# Nanobody substitutions at the surface of a virion structural protein

The surface covered by the binder lay on a virion structural protein and comprised short β-strands with their neighbouring loops and helices. The binder was a 123-residue nanobody (VHH). All structures and binding outcomes described here were computed by prediction, and none was measured.

Target sequence: MTIPQTALDQWLVDKGIRSAYEVNSGDCENFAMDHQEYIPGSEIIGTDNMLGWDTDYPGHIWLFDGSKHYDSEALEGVVDYLDLPIFKRYINRSSTNDAGNVSL

Starting nanobody: QVQLQESGGGLVQAGSSLRLACAATGSISDLNGVGWYRQAPGKQRGMVAIITRDDSTYYADSVKGRFTISRDNAKNTVYLQMNSLKPEDTATYYCHAISPGSGSTRKQIYVYWGQGTQVTVSS

Modelled complex:
Amino acid sequence: MTIPQTALDQWLVDKGIRSAYEVNSGDCENFAMDHQEYIPGSEIIGTDNMLGWDTDYPGHIWLFDGSKHYDSEALEGVVDYLDLPIFKRYINRSSTNDAGNVSL
Amino acid sequence: QVQLQESGGGLVQAGSSLRLACAATGSISDLNGVGWYRQAPGKQRGMVAIITRDDSTYYADSVKGRFTISRDNAKNTVYLQMNSLKPEDTATYYCHAISPGSGSTRKQIYVYWGQGTQVTVSS
Repeated sequence: MTIPQTALDQWLVDKGIRSAYEVNSGDCENFAMDHQEYIPGSEIIGTDNMLGWDTDYPGHIWLFDGSKHYDSEALEGVVDYLDLPIFKRYINRSSTNDAGNVSL
Repeated sequence: QVQLQESGGGLVQAGSSLRLACAATGSISDLNGVGWYRQAPGKQRGMVAIITRDDSTYYADSVKGRFTISRDNAKNTVYLQMNSLKPEDTATYYCHAISPGSGSTRKQIYVYWGQGTQVTVSS
């Protein structure tokens, strides 16, 4: 199952949002609600913590069909929710390994 | 509330096998994203293996063909059989699960992590 790129493209125009990336800066719940129909049987899920992780973790809301996780940046879904681009960006920000970087 | 408890880690030589177990309180068959992650010093925590509620399995490329995830719902336990271990597999291994959604119309999930079990593979 996938969310059609054409559905996302039209939704961005309708909402005045510039990109799938910007959806996840405040419109992730609206995206999930408006695209749930494309992933039948999916649930709208979210978390504002990752038990045992940094308290600066951003909240996020997305779709889960029992196997894959979907948001505006992952229309074909990912098995590991940590592969959602918003979470990959957060994890990469927390893990540094070069000039001025700190390994966490 | 779900609690996850890992066991089976240890120090082994390259080429050896280990079997990790993760016992859960409550019914593991009701949990999502059940599996194993690992974190080596200086690296990000990464997925090793996931077993879905329909028993589909997913593996990191680095462990495919060597590791096997399985689940025993009657024992509320998930296992990771690790064969042909390499020094690069040295890490703390964490059991992981996601609760089903609860609450109102938006389902807040909780992510559960075990405390971790150390696997050290010497060359």

Residues were numbered sequentially along each chain, without an antibody numbering scheme. A script chose the substitutions and applied them to the template, meaning the best design so far. The first template, the starting nanobody, could not be placed reliably on the target.

## 1. Position 58

For tyrosine 58 to leucine, in the binder's CDR2 loop, predicted binding went down. An aromatic ring and its hydroxyl were removed, but neither design had a dependable pose, so contacts could not explain the loss.

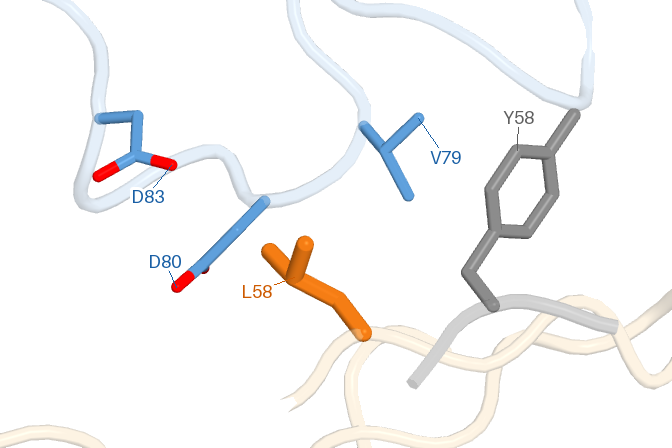
Tyrosine 58 to leucine, with the old side chain in gray, the new one in orange and target Val79, Asp80 and Asp83 in blue. Throughout, dashed lines are the polar contacts of just the one model drawn; a bond that most other predictions lack is treated as absent in the text.

## 2. Position 106

Arginine 106 to histidine, in CDR3, gave a binder predicted to be on par with the template. The variant could nevertheless be placed, with its His106 ring against target Ile44 and Ile61, two hydrophobic strand residues. The substitution was not carried forward.

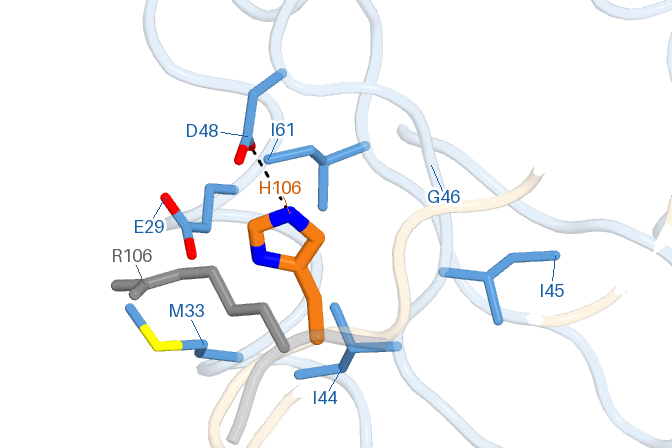
Arginine 106 to histidine, with target Ile44, Ile45, Gly46, Asp48 and Ile61.

## 3. Positions 54, 106 and 112

Aspartate 54 to glycine in CDR2, with arginine 106 to lysine and tyrosine 112 to glycine in CDR3, was expected to leave the nanobody less able to bind. Two new glycines may have loosened the loops, but there was no reliable pose and no substitution was isolated.

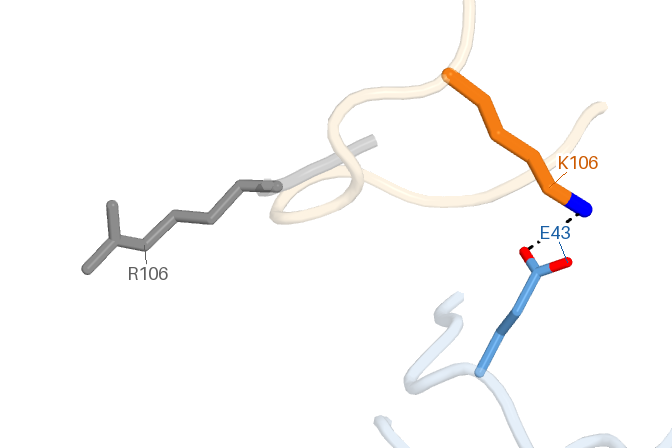
Arginine 106 to lysine near target Glu43, with the old binder laid onto the new pose.

## 4. Position 101

With glycine 101 to methionine in CDR3, the template remained the better predicted binder. Glycine permits backbone conformations that other residues disfavor, which may have mattered here, although no trustworthy contacts were available.

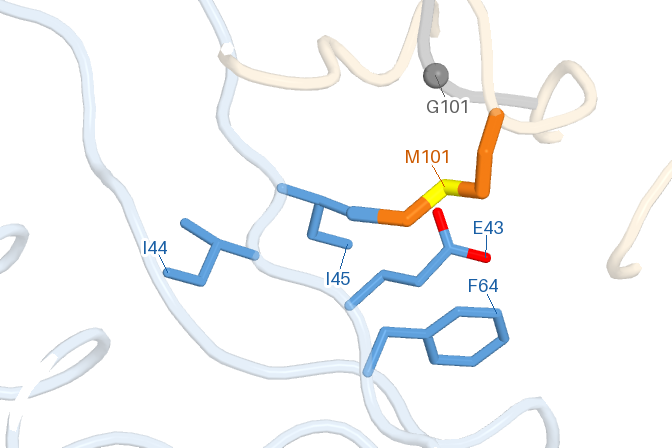
Glycine 101 to methionine, with target Glu43, Ile44, Ile45 and Phe64.

## 5. Position 54

The aspartate 54 to phenylalanine variant, modelled with the target, seemed no different as a binder. Exchanging a negative charge for an aromatic ring in CDR2 left the pose unresolved, and the template was kept.

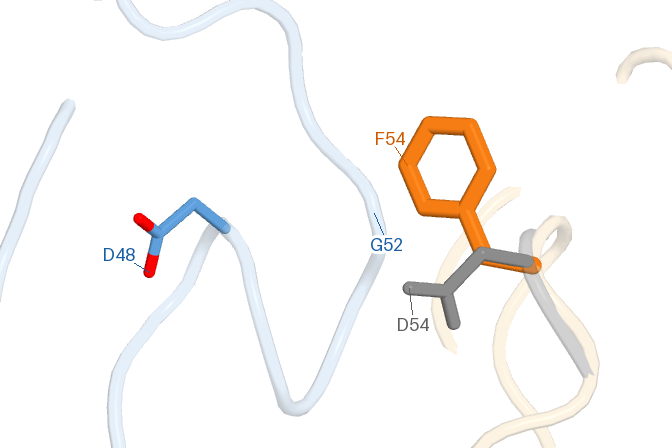
Aspartate 54 to phenylalanine near target Asp48 and Gly52, with the old binder superposed on the new pose.

## 6. Positions 50, 98 and 101

For isoleucine 50 to leucine in CDR2, with isoleucine 98 to proline and glycine 101 to threonine in CDR3, predicted binding fell. Both CDR3 substitutions would restrict the backbone, but without a settled pose the cause remained open.

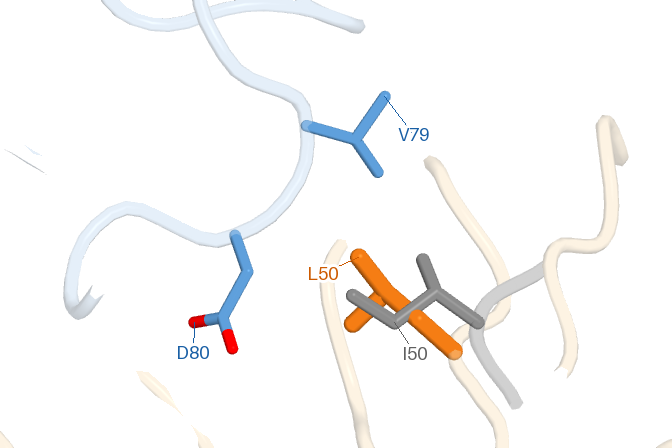
Isoleucine 50 to leucine, with target Val79 and Asp80.

## 7. Position 50

Isoleucine 50 to arginine gave what was predicted to be a poorer binder than the template. A long, charged side chain may have been ill suited to this hydrophobic CDR2 position, though the complex was too uncertain to confirm it.

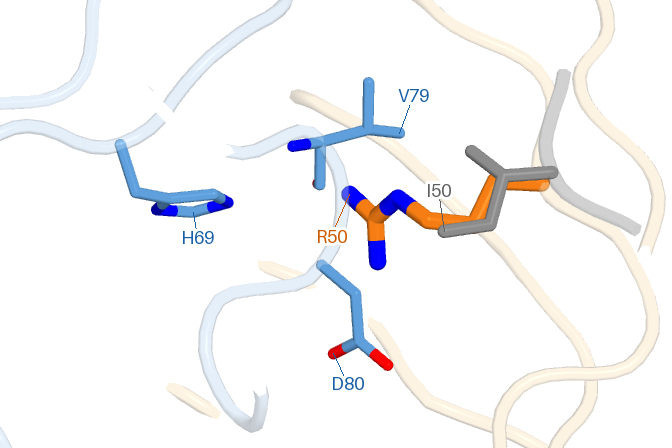
Isoleucine 50 to arginine, with target His69, Val79 and Asp80.

## 8. Positions 50, 58 and 107

Isoleucine 50 to valine and tyrosine 58 to phenylalanine in CDR2, with lysine 107 to arginine in CDR3, were expected to weaken binding. All three were chemically conservative, and no reliable contacts showed which was responsible.

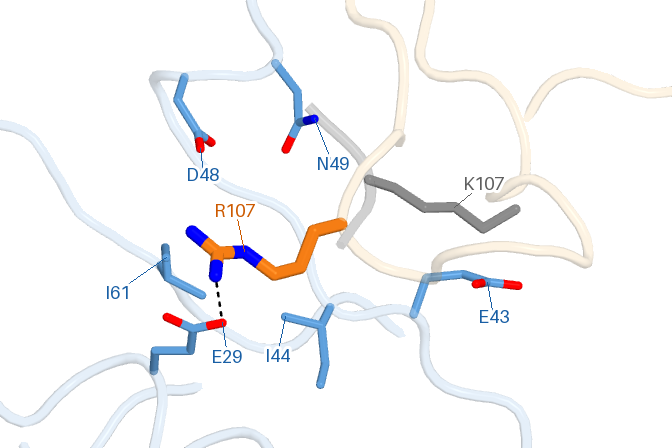
Lysine 107 to arginine, with target Glu29, Glu43, Ile44 and Asp48.

## 9. Position 96

With histidine 96 to alanine, the template was computed to be the better binder. Removing the imidazole ring at the base of CDR3 may have cost packing or hydrogen bonding, but neither design was placed firmly enough to tell.

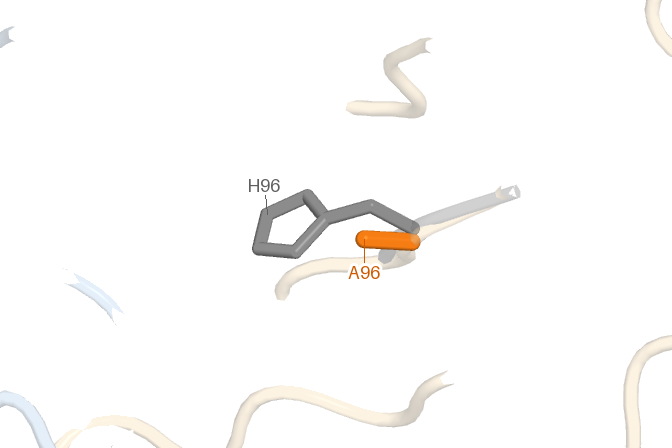
Histidine 96 to alanine, with the old binder laid onto the new pose and no target residue close enough to draw.

## 10. Position 50

The isoleucine 50 to leucine variant seemed, as modelled, to bind about as well as the template and was not retained. Its pose remained uncertain. Because leucine alone was tolerated, the loss in variant 6 probably involved one or both of its CDR3 substitutions.

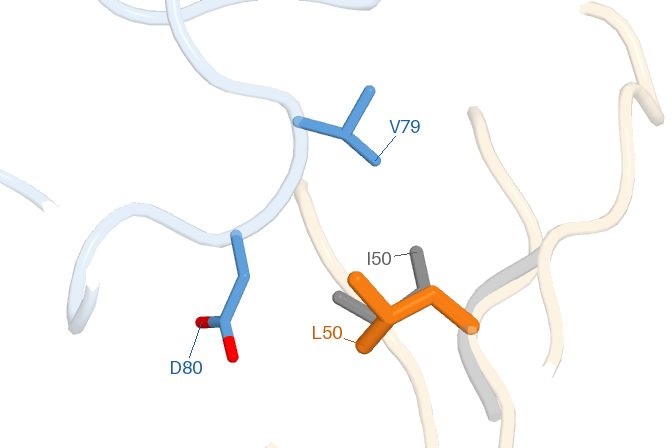
Isoleucine 50 to leucine, shown beside target Val79 and Asp80.

## 11. Position 58

For tyrosine 58 to histidine, predicted binding was down. No dependable pose emerged, but leucine and histidine had now both fallen short, suggesting that this CDR2 position favored the larger phenolic side chain.

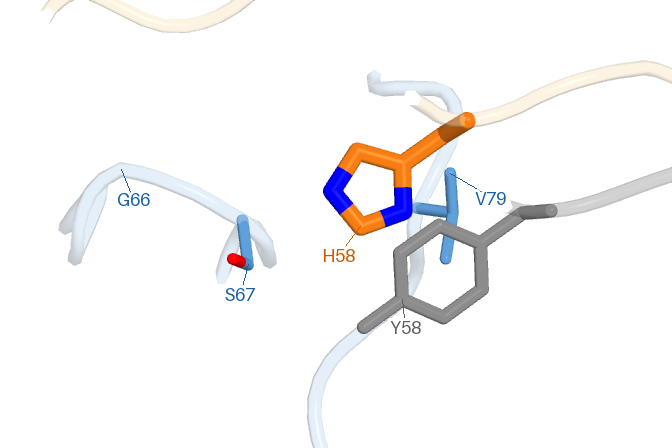
Tyrosine 58 to histidine, with target Gly66, Ser67 and Val79.

## 12. Positions 54, 58 and 112

Aspartate 54 to leucine and tyrosine 58 to phenylalanine in CDR2, with tyrosine 112 to arginine in CDR3, gave a poorer predicted binder. The unresolved complex offered no explanation, and the starting nanobody remained the template.

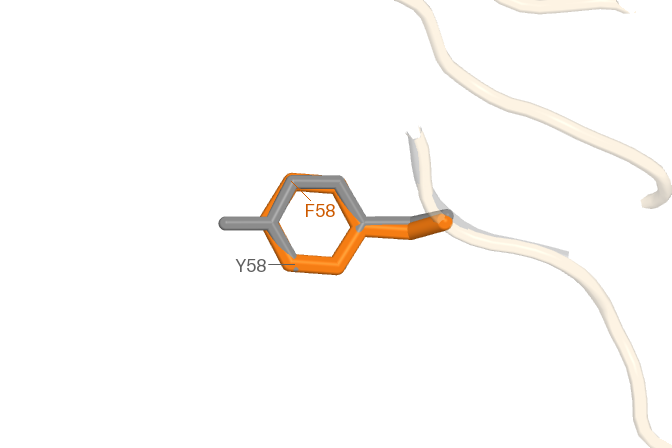
Tyrosine 58 to phenylalanine, with the old binder superposed on the new pose and no target residue within drawing range.

## 13. Position 106

Arginine 106 to tyrosine was expected to leave the nanobody better able to bind. The binder took a defined pose, in which its Tyr106 lay against target Ile44, Ile45, Gly46 and Ile61 and hydrogen-bonded to target Asp48.

Tyrosine plausibly suited this site by offering a broad ring to the hydrophobic strands and a hydroxyl to the adjacent carboxylate. Histidine had reached only the target's Ile44 and Ile61, without that hydrogen bond, which may explain why it brought no gain. This variant became the template.

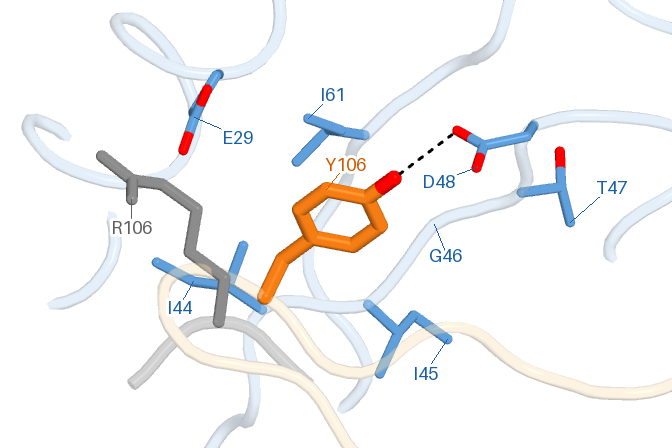
Arginine 106 to tyrosine, with target Ile44, Ile45, Gly46, Asp48 and Ile61.

## 14. Position 111

With valine 111 to tyrosine in CDR3, the template stayed ahead in predicted binding. Binder Val111 had rested against target Leu51, whereas the variant could no longer be placed reliably. The larger ring may not have fitted the space occupied by valine.

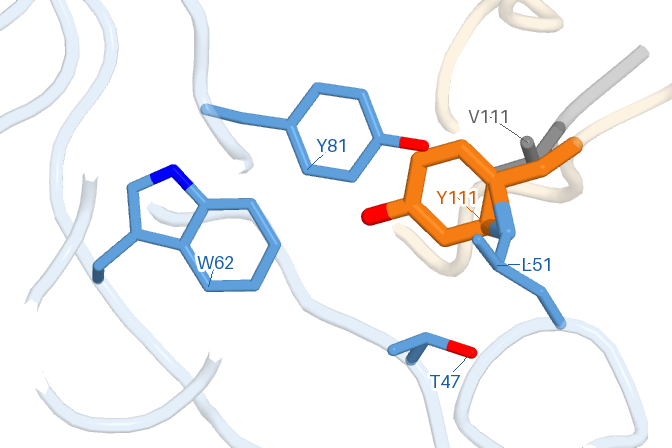
Valine 111 to tyrosine, with target Thr47, Leu51, Trp62 and Tyr81.

## 15. Position 56

The serine 56 to glutamate variant, modelled in the complex, seemed no stronger or weaker as a binder. In CDR2, Ser56 had only grazed target Ser67, while Glu56 hydrogen-bonded to it in a shifted pose. Such bonds compete with water and may add little net benefit. The template was kept.

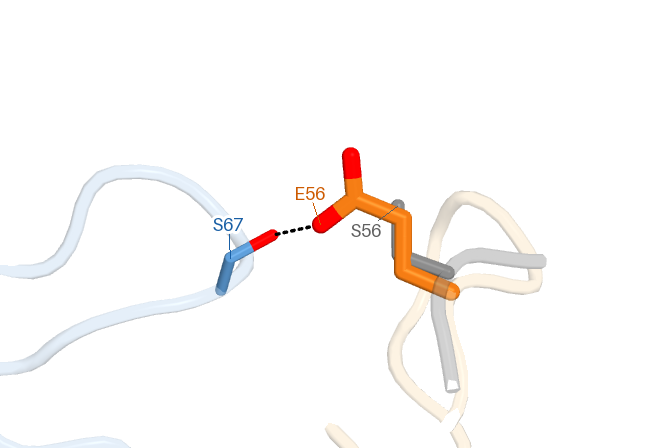
Serine 56 to glutamate, with target Ser67.

## 16. Positions 33, 52 and 109

For glycine 33 to threonine in CDR1, threonine 52 to asparagine in CDR2 and isoleucine 109 to leucine in CDR3, predicted binding rose sharply. Binder Gly33 had made no consistent contact, whereas Thr33 lightly touched target Phe64 and Gly66. Binder Thr52 had only brushed target Gly66 and Ser67, whereas Asn52, with its longer amide side chain, hydrogen-bonded to Ser67.

Binder residue 109 kept its backbone hydrogen bond with target Gly46, while its packing changed from target Ile45, Thr47 and Trp62 to Trp62 and Tyr81. Elsewhere, binder Arg45 met target Val102, binder Pro100 met target Ile45, and binder Ser56 hydrogen-bonded to target Ser67. Binder Ile50 lost contact with target Asp80.

The gain may have reflected a better fit across all three loops, and no single substitution could be credited. All three entered the template.

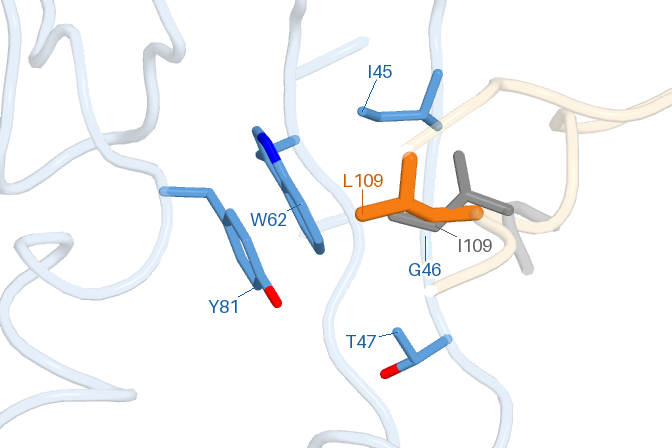
Isoleucine 109 to leucine, with target Ile45, Gly46, Thr47, Trp62 and Tyr81.

## 17. Positions 54, 58 and 109

Aspartate 54 to tyrosine, tyrosine 58 to valine and leucine 109 to isoleucine gave a binder predicted to be poorer than the template. The pose was different. Binder residue 54 exchanged a marginal contact with target Ser67 for packing against target Gly52, and binder residue 58 moved from target Val79 to target Ile45, Met50 and Phe64.

Binder residue 109 left target Trp62 and Tyr81 for target Trp53 and Ile91, and its backbone bond switched from target Gly46 to Asn92. Losing that strand pairing may have been costly, but the return to isoleucine was not tested alone.

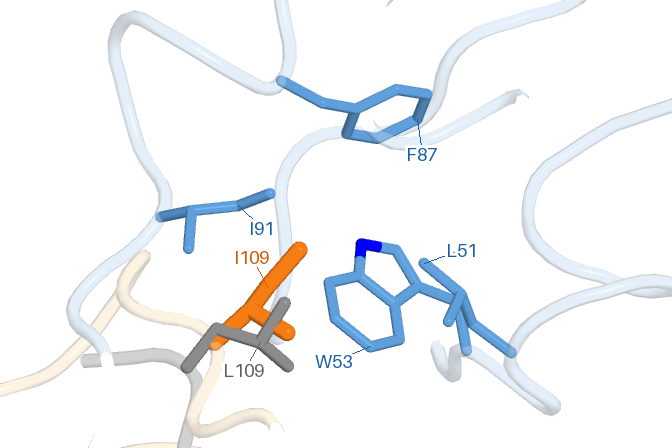
Leucine 109 to isoleucine near target Leu51, Trp53, Phe87 and Ile91, with the old binder laid onto the new pose.

## 18. Positions 107, 108 and 111

Lysine 107 to asparagine, glutamine 108 to leucine and valine 111 to proline, all in CDR3, were expected to leave the nanobody far less able to bind. Binder Lys107 had packed and formed a salt bridge with target Glu43, and its backbone had hydrogen-bonded to that of target Ile44 and Gly46. Asn107 held no lasting contact.

Binder Gln108 had skimmed target Gly46, Thr47 and Asp48, whereas Leu108 lay against target Ile44. Binder Pro111 packed against target Thr47 and Tyr81, where valine had only grazed Tyr81. The pose shifted, and binder Ile50, Ser56 and Pro100 lost their respective interactions with target Val79, Ser67 and Ile45. The new packing apparently could not offset these losses and those at position 107, although the substitutions were not separated. None was retained.

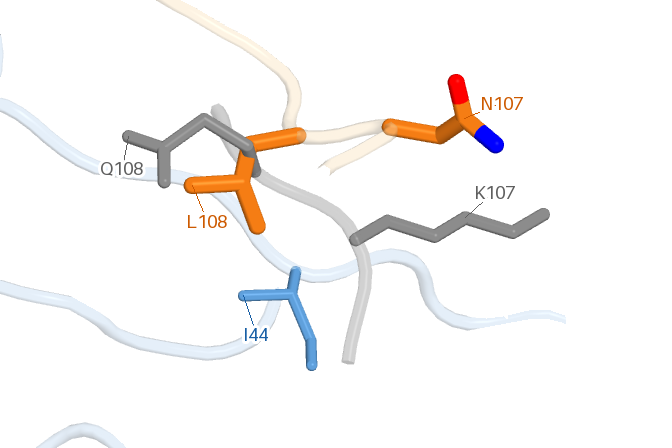
Lysine 107 to asparagine and glutamine 108 to leucine near target Ile44, with the old binder superposed on the new pose.

## 19. Position 100

With proline 100 to isoleucine in CDR3, the template was predicted to be outperformed as a binder. Both residues packed against target Ile45 and Phe64. Binder Asn32 and Arg45 lost contact with target Phe64 and Val102, respectively, and binder Asn52 lost its hydrogen bond to target Ser67.

The contacts alone therefore did not explain the gain. Isoleucine may have covered the hydrophobic patch better or freed the backbone from proline's constraint. The substitution was kept.

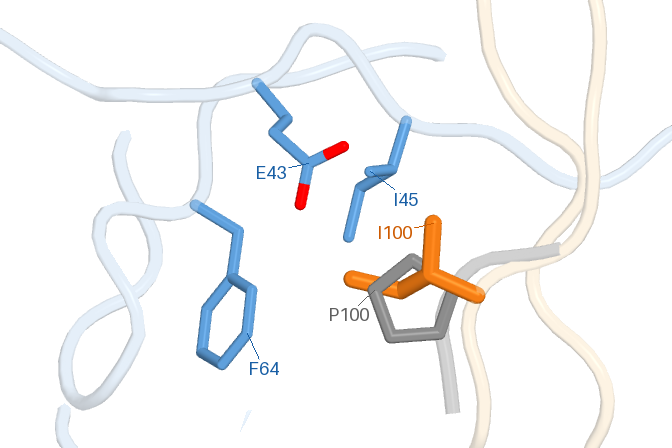
Proline 100 to isoleucine, with target Glu43, Ile45 and Phe64.

## The resulting design and the target's preferences

Variant 19 was the best design overall, carrying Thr33, Asn52, Ile100, Tyr106 and Leu109. It was predicted to bind far better than the starting nanobody, with moderate confidence in the modelled interface.

Final sequence: QVQLQESGGGLVQAGSSLRLACAATGSISDLNTVGWYRQAPGKQRGMVAIINRDDSTYYADSVKGRFTISRDNAKNTVYLQMNSLKPEDTATYYCHAISIGSGSTYKQLYVYWGQGTQVTVSS

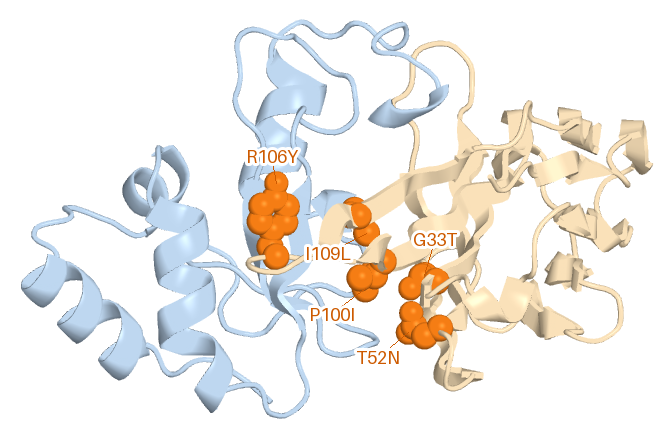
The whole final complex, with the target in pale blue, the binder in pale orange and side chains that differ from the start as orange spheres.

The predictions favored a CDR3 running alongside the target strand from Glu43 to Thr47, paired through the backbone of binder residues 107 and 109. The preferred side chains were tyrosine at 106, spanning target Ile44, Ile61 and Asp48, and lysine at 107, opposite target Glu43. Branched aliphatic residues suited position 100, against target Ile45 and Phe64, and position 109, against target Trp62 and Tyr81.

A second patch centred on target Tyr81, which also met binder His96, Ile98 and Val111. Nearby, binder Ile50 and Tyr58 covered target Val79, and binder Asn52 lay against target Ser67. The framework contributed as well: binder Tyr37, Gln44 and Trp113 hydrogen-bonded to target Asp80, Asn92 and the Val102 backbone, respectively.

The predictions supported Thr33, Asn52 and Leu109 only as a set. On the templates tested, they disfavored arginine at binder position 50, smaller replacements for Tyr58, alanine at 96, methionine at 101 and a bulky ring at 111, along with combinations that broke the backbone pairing between CDR3 and the target strand.